# Redesigning a nanobody against a bacterial DUF218 domain

A histidine near the end of a helix is the landmark of this site on a bacterial DUF218 domain-containing protein. Acidic residues lie to one side of it, and a largely hydrophobic patch to the other. All structures here are models, and every reported gain, loss or tie is computed rather than measured.

Target sequence: MNRPFDCITDFIFIENQPAKADIILVPGGLRPQLMDKAIELYQQGFAPYILPSGGIGPKLAKEIEAGVSNWKSEWEFLQNIALAHGVPEKAILKEDKALHTFDNASLSWQVVQENNIVVKKAILVCKAHHARRALLTYQTAFSSEVEYIICPIIDDRDVQKDNWFLDDAKIEMVMSEVVKVGQYFAKHFSNLNKS

Starting nanobody: QVQLVESGGGLVQAGGSLRLSCGASGTVSNLNSMGWYRQASGKQRELVASIMKSGFPYYADSVKGRFTISRDNAKNTVYLQMNSLKPEDTAVYYCKALRVTSRFLAEYWGQGTQVTVSS

Structure prediction before any mutation:
Amino acid sequence: MNRPFDCITDFIFIENQPAKADIILVPGGLRPQLMDKAIELYQQGFAPYILPSGGIGPKLAKEIEAGVSNWKSEWEFLQNIALAHGVPEKAILKEDKALHTFDNASLSWQVVQENNIVVKKAILVCKAHHARRALLTYQTAFSSEVEYIICPIIDDRDVQKDNWFLDDAKIEMVMSEVVKVGQYFAKHFSNLNKS
Amino acid sequence: QVQLVESGGGLVQAGGSLRLSCGASGTVSNLNSMGWYRQASGKQRELVASIMKSGFPYYADSVKGRFTISRDNAKNTVYLQMNSLKPEDTAVYYCKALRVTSRFLAEYWGQGTQVTVSS
Repeated sequence: MNRPFDCITDFIFIENQPAKADIILVPGGLRPQLMDKAIELYQQGFAPYILPSGGIGPKLAKEIEAGVSNWKSEWEFLQNIALAHGVPEKAILKEDKALHTFDNASLSWQVVQENNIVVKKAILVCKAHHARRALLTYQTAFSSEVEYIICPIIDDRDVQKDNWFLDDAKIEMVMSEVVKVGQYFAKHFSNLNKS
Repeated sequence: QVQLVESGGGLVQAGGSLRLSCGASGTVSNLNSMGWYRQASGKQRELVASIMKSGFPYYADSVKGRFTISRDNAKNTVYLQMNSLKPEDTAVYYCKALRVTSRFLAEYWGQGTQVTVSS
């Protein structure tokens, strides 16, 4: 297809077939579908560890302030879903300080190193419309030798590669990701040429 | 709140089959998963099979290839087809449902149904 938005679709909505990896990385959020996918991959034997990552991000902070949530972090929310499905506690690594996607990646790298986990391949579970930016962010924080297997999910907002251009709210969400890639990575790419 | 009602247990000879059913009622709009646990006399409760809202199933190694879990989301009902039953499968079988929202997680359990497999 040669529609004007197809290049954006291809850029944003990256996905790979699941394959064996050293770890399942889950940049945080209050979306159960993120952990559901990680649990499925873990239970199929694709990796021995799940690392959910997230502290008190803006949405959780608002819910705590409003008295409608008592989760201590996005990590705790995700961990409890995995535990309720019988995932052993020792298989769930902990990163509960991240406030945004860059923190998710950089602090997750610290956890991997602190636990002496050698990562050559990583599964990255993320929202489908966030997939490109999630990948770029983890590539900047983890070793340059790591290979990523992108396993996206569709959350309750239903933003998909074949429907995002049909609805104004979905268009806004996808184009916001394009803007963020441009804003956040220009300096990072410039720095790569100097190192 | 979620109420779980199990049925289909009973006595069967080794090599036979049984089909368990578990219907959920009440606040069922956010059931993340449903599944079956079992507890043999003197042993800890163990996961047998579970199924996500998506339809993705998980099986314990001891039942793979013999048991099939399925889910009817419209009826909020989970089924466990148990084939090639062994005396080691004798246990009380409990239905479990997990309700998840962004604000909380709640586990619900049925009262259990006895499955007895005679040698």

Numbering is sequential along each chain, not by an antibody scheme. Initially, binder Asn32 and Ser33 in CDR1 hydrogen-bond to that histidine, target His85. In CDR2, Met52 lies against target Asp36, Ile39, Glu40 and His85, while CDR3 covers target Trp71, Phe77 and Ile81. Each round modifies the parent sequence, meaning the best design so far.

## Round 1: N32H/E107F

Predicted affinity rises with N32H/E107F. Binder His32 keeps the hydrogen bond to target Asp36, gives up the one to His85 and adds ring packing on Pro32. Binder Ser50 replaces Ser33 in bonding to target His85, and also bonds to the Ala84 backbone. Phe107 in CDR3 only grazes target Asn80 and Ala84. The pair is carried forward, though this round cannot divide the credit.

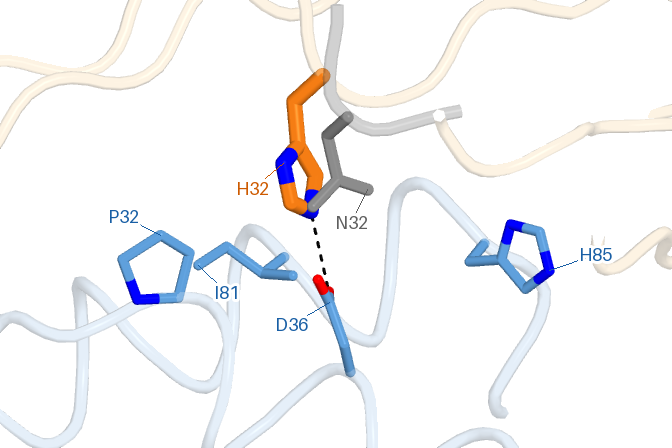
N32H near target Pro32, Asp36, Ile81 and His85, with the old side chain gray, the new one orange and target residues blue. Here and below, any dashes link polar atoms that lie close in one sampled model; the description keeps to bonds found in a majority of the models.

## Round 2: S33G/P57S

S33G/P57S is predicted to be strongly deleterious. Neither binder residue had much target contact, but binder Ser50 loses its bond to target Ala84, and Phe56 its backbone bond to His85. Both substitutions add flexibility, which may loosen CDR1 and CDR2.

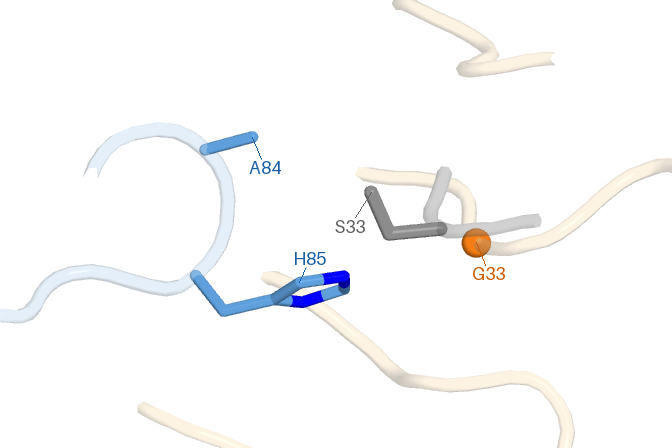
S33G beside target Ala84 and His85.

## Round 3: I51L/V100Y

I51L/V100Y scores below the parent sequence. In CDR3, Val100 sat on target Pro32 and Phe77. Tyrosine leaves Phe77, reaches Ile81 and His85, and hydrogen-bonds to Asp36. However, binder His32 loses its packing and Ser50 its hydrogen bonds, so the ring may crowd its neighbours. Leu51 in CDR2 has no stable contact but could also contribute.

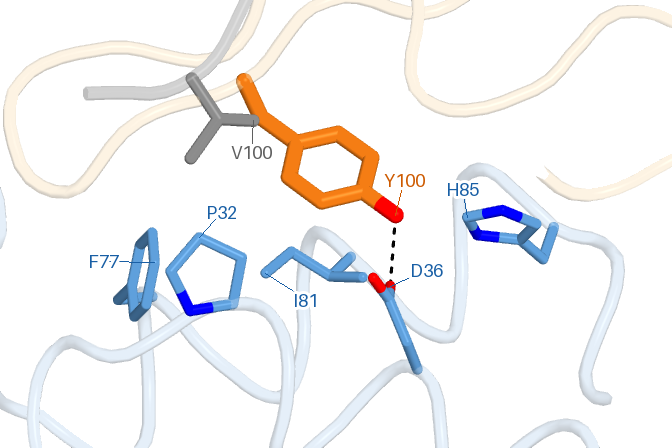
V100Y among target Pro32, Asp36, Phe77, Ile81 and His85.

## Round 4: V100S/R103M/F104S/F107Q

The predicted effect of V100S/R103M/F104S/F107Q is negative. Binder Met103 gains packing on target Leu30, Lys59, Leu60 and Glu63, but Ser100 only brushes Pro32 and Phe77, Ser104 touches little, and Gln107 has no lasting contact. Making three hydrophobic CDR3 residues polar may outweigh the new packing.

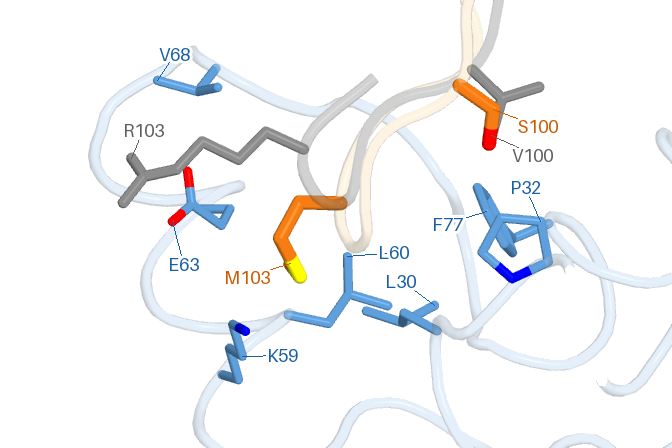
R103M and V100S with target Leu30, Pro32, Lys59, Glu63 and Phe77.

## Round 5: V100F

V100F alone gives a poorer predicted binder. The ring still meets target Pro32 but loses Phe77, while binder Leu98 comes off target Ile81. Alongside the tyrosine and serine variants, this suggests that a compact hydrophobe suits position 100.

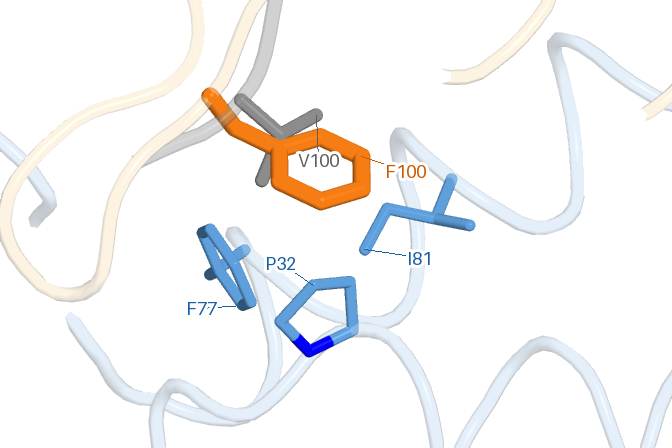
V100F near target Pro32, Phe77 and Ile81.

## Round 6: I51L/F104K

With I51L/F104K, predicted affinity falls. Binder Phe104 skimmed target Val68, Asn70 and Trp71, whereas lysine skims only Trp71. Binder Ser50 loses its contacts with target Ala84 and His85, and Ser33 returns to His85. Ser50 also lost its bonds in round 3, hinting that Leu51 disturbs the adjacent residue.

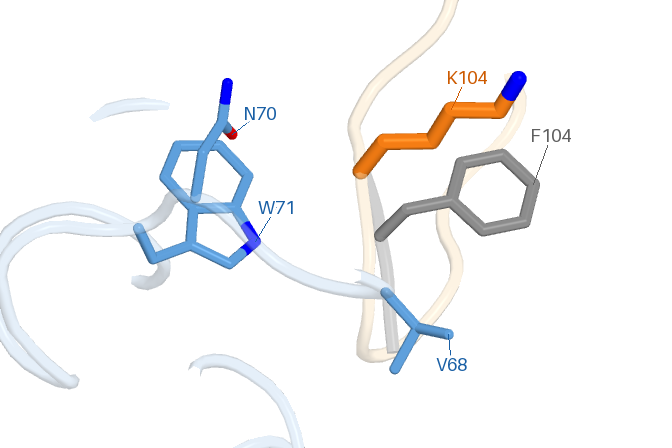
F104K beside target Val68, Asn70 and Trp71.

## Round 7: L105V

L105V scores far below the parent sequence. The shorter CDR3 side chain still packs against target Trp71 and Phe77, but Asn80 packing and a backbone bond to Asn70 disappear. Binder Ser50 and Leu98 lose contacts too. With these neighbours, valine apparently changes how the loop sits.

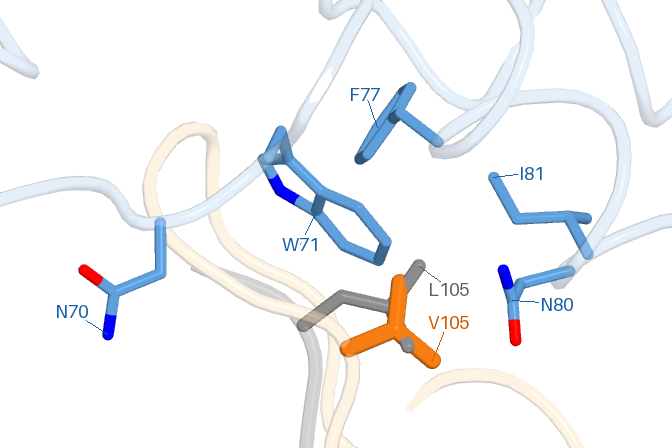
L105V among target Asn70, Trp71, Phe77, Asn80 and Ile81.

## Round 8: S102E

S102E is predicted to be beneficial and joins the parent sequence. Both serine and glutamate at this CDR3 position make only glancing contact around target Leu30 and Trp71, so the contacts do not explain the gain.

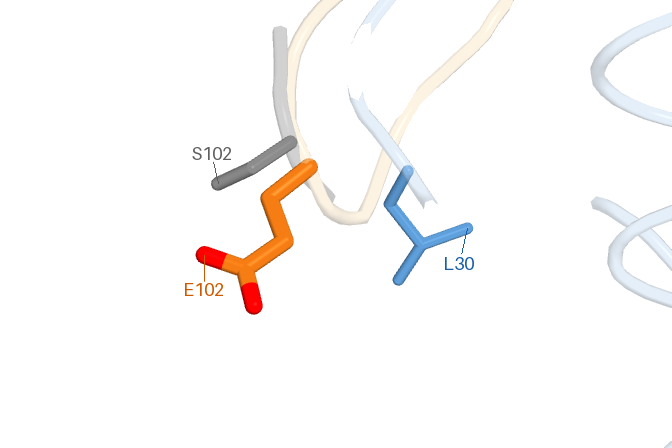
S102E near target Leu30.

## Round 9: N30D/H32N/E102S/R103T

Predicted affinity falls sharply with N30D/H32N/E102S/R103T. Binder Asn32 lacks the histidine's packing and its bond to target Asp36. Thr103 still packs on target Glu63 and Val68, without the arginine's salt bridge to Glu63 or backbone bond to Asn70. Binder Asp30 and Ser102 touch little or nothing. Two earlier substitutions are reversed at once, so no single cause stands out.

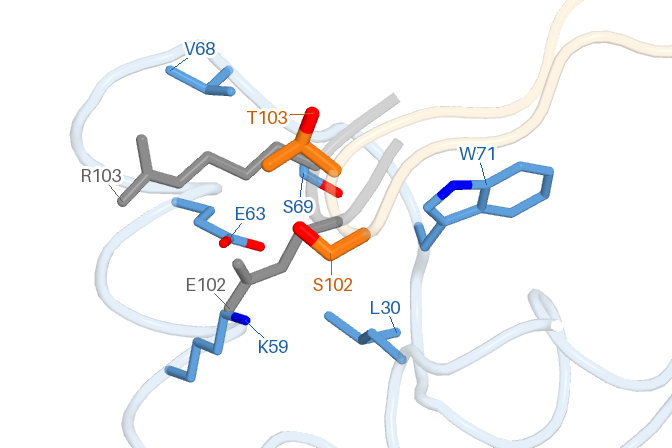
R103T and E102S near target Leu30, Lys59, Glu63, Val68 and Trp71.

## Round 10: S33G/M52Y

S33G/M52Y is a much poorer predicted binder, and the model cannot place it reliably. Flexible Met52 fitted among target Asp36, Ile39, Glu40 and His85, where a rigid ring may not. Gly33, also present in round 2, is an equally plausible cause.

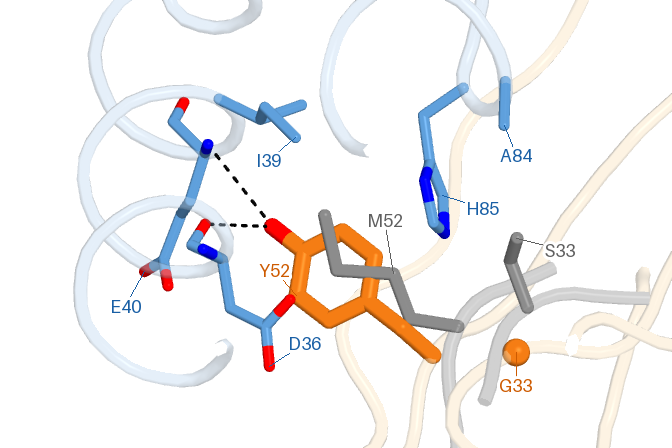
M52Y and S33G with target Asp36, Ile39, Glu40, Ala84 and His85.

## Round 11: H32N

Reverting H32N on its own has a negative predicted effect. Asparagine retains the hydrogen bond to target Asp36 but loses the packing on Pro32. Histidine's advantage therefore seems to be that it offers both a polar group and a flat ring.

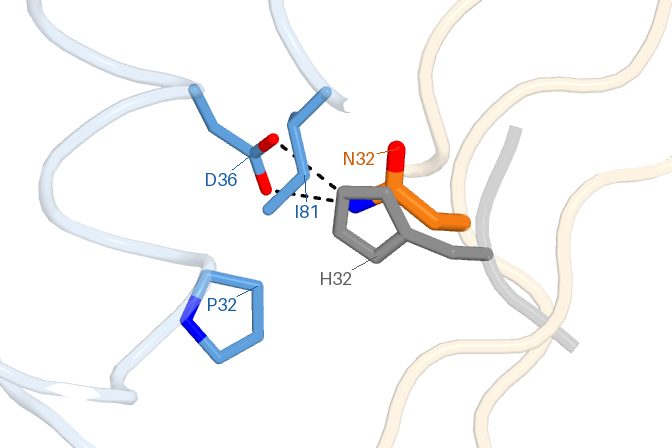
H32N near target Pro32, Asp36 and Ile81.

## Round 12: F107E

The other reversion from round 1, F107E, is predicted to be deleterious. Position 107 loses its light touch on target Asn80 and Ala84, and binder Leu98, Arg103 and Phe104 lose contacts, despite a new salt bridge from binder Glu102 to target Arg31. Phenylalanine may help mainly by supporting CDR3.

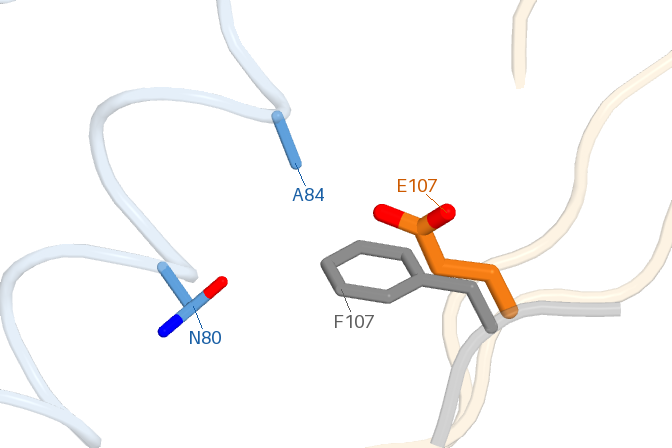
F107E beside target Asn80 and Ala84.

## Round 13: M52Q/P57H

M52Q/P57H scores far below the parent sequence, with no dependable binding geometry. Glutamine would put a polar amide where methionine packed on target Ile39, and histidine removes proline's restraint on CDR2. Either could be responsible.

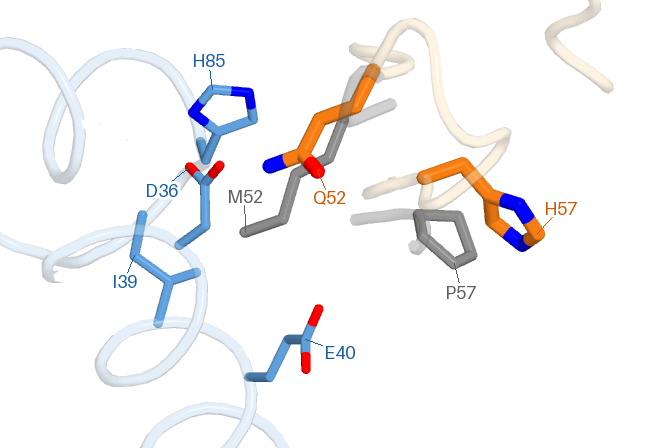
M52Q and P57H with target Asp36, Ile39, Glu40 and His85.

## Round 14: F56Y/L98R

For F56Y/L98R, predicted affinity falls steeply and the placement is again uncertain. Binder Phe56 lay against target Glu40 and Gln43, and Leu98 against Ile81. Putting a charge on that isoleucine seems more disruptive than adding a hydroxyl to the ring, but neither is tested alone.

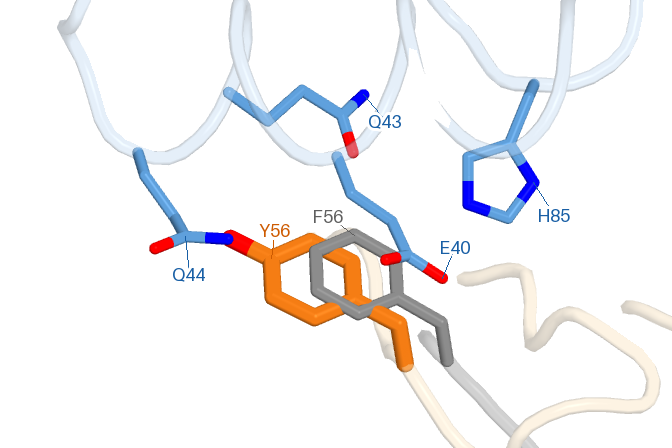
F56Y near target Glu40, Gln43, Gln44 and His85.

## Round 15: F56W/R103S/F104I/L105V

F56W/R103S/F104I/L105V is a better predicted binder and becomes the parent sequence. Binder Trp56 packs on target Glu40 and Gln44, keeps the backbone bond to His85 and adds a hydrogen bond to Gln43, which suits a broad ring with an NH donor.

CDR3 rearranges. Ser103 gives up the salt bridge to target Glu63 and Ile104 loses contact, but Val105 packs on target Trp71 and Phe77 and bonds to Trp71 through its backbone. Binder Phe107 settles onto target Trp71 and Asn80, and framework Leu47 reaches His85. L105V, strongly unfavorable alone, is thus accommodated in this combination, although no one substitution can be credited.

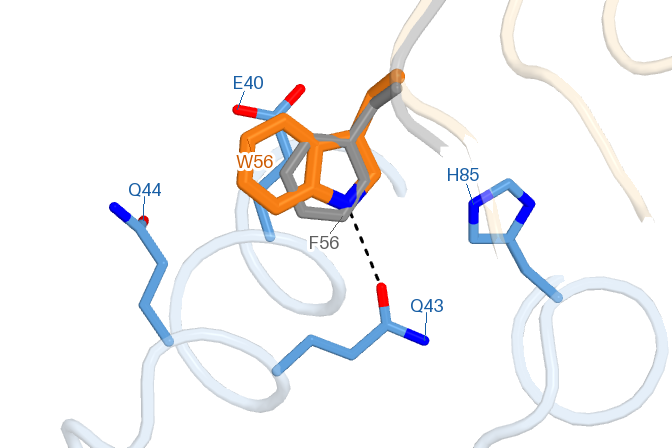
F56W with target Glu40, Gln43, Gln44 and His85.

## Round 16: S50A/P57E/Y58W/E102Y

The predicted effect of S50A/P57E/Y58W/E102Y is strongly negative, and no convincing complex emerges. Alanine removes the hydroxyl that bonded to target Ala84 and His85, while tryptophan enlarges a residue already against His85 and Gly86. The binder's lightly contacting Pro57 and Glu102 go too, leaving the cause unresolved.

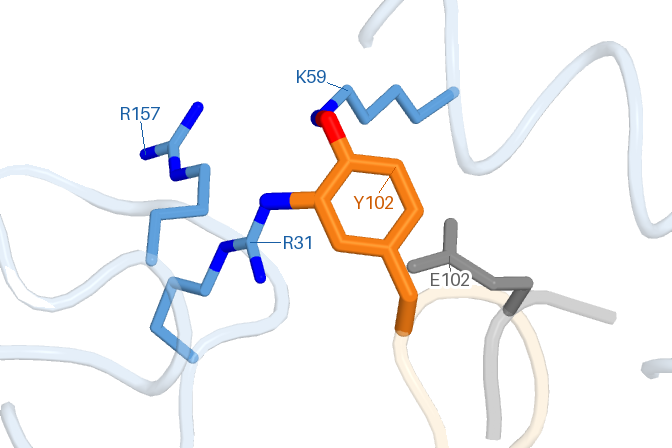
E102Y near target Arg31, Lys59 and Arg157.

## What this target wants from a binder

The best design comes from round 15 and carries N32H/F56W/S102E/R103S/F104I/L105V/E107F. It scores far above the start, with a confidently modelled interface.

Final nanobody: QVQLVESGGGLVQAGGSLRLSCGASGTVSNLHSMGWYRQASGKQRELVASIMKSGWPYYADSVKGRFTISRDNAKNTVYLQMNSLKPEDTAVYYCKALRVTESIVAFYWGQGTQVTVSS

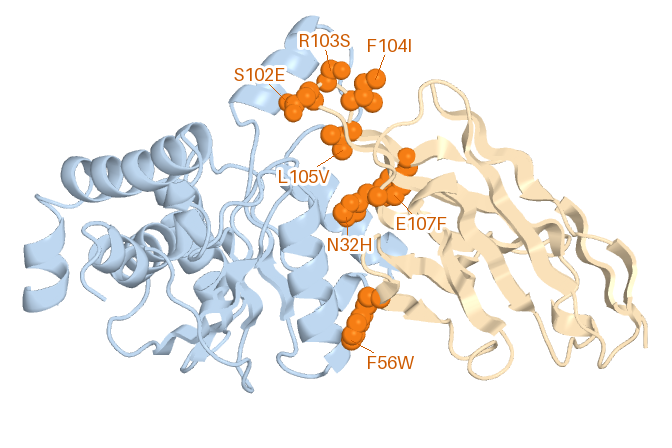
The final complex, with the target pale blue, the binder pale orange and side chains that differ from the start as orange spheres.

The predictions favor surrounding target His85 with binder Leu47, Ser50, Met52, Trp56 and Tyr58. This combines a small hydrogen-bonding residue at 50, a flexible hydrophobe at 52 and aromatics at 56 and 58, although none is tested singly. At binder position 32, they favor histidine, which serves both target Pro32 and Asp36.

In CDR3, the preferred pattern is hydrophobic: Leu98 on target Ile81, compact Val100 on Pro32, Val105 on Trp71 and Phe77, and Phe107 across Trp71, Asn80 and Ala84. Glutamate is favored at binder position 102 for unclear reasons, and the salt bridge from 103 appears dispensable.

The predictions argue against aromatics at 100, glutamate at 107 and shortening Leu105 in isolation. More tentatively, since these only appear in combinations, they discourage Gly33, Leu51, Arg98 and replacing Met52 or Pro57.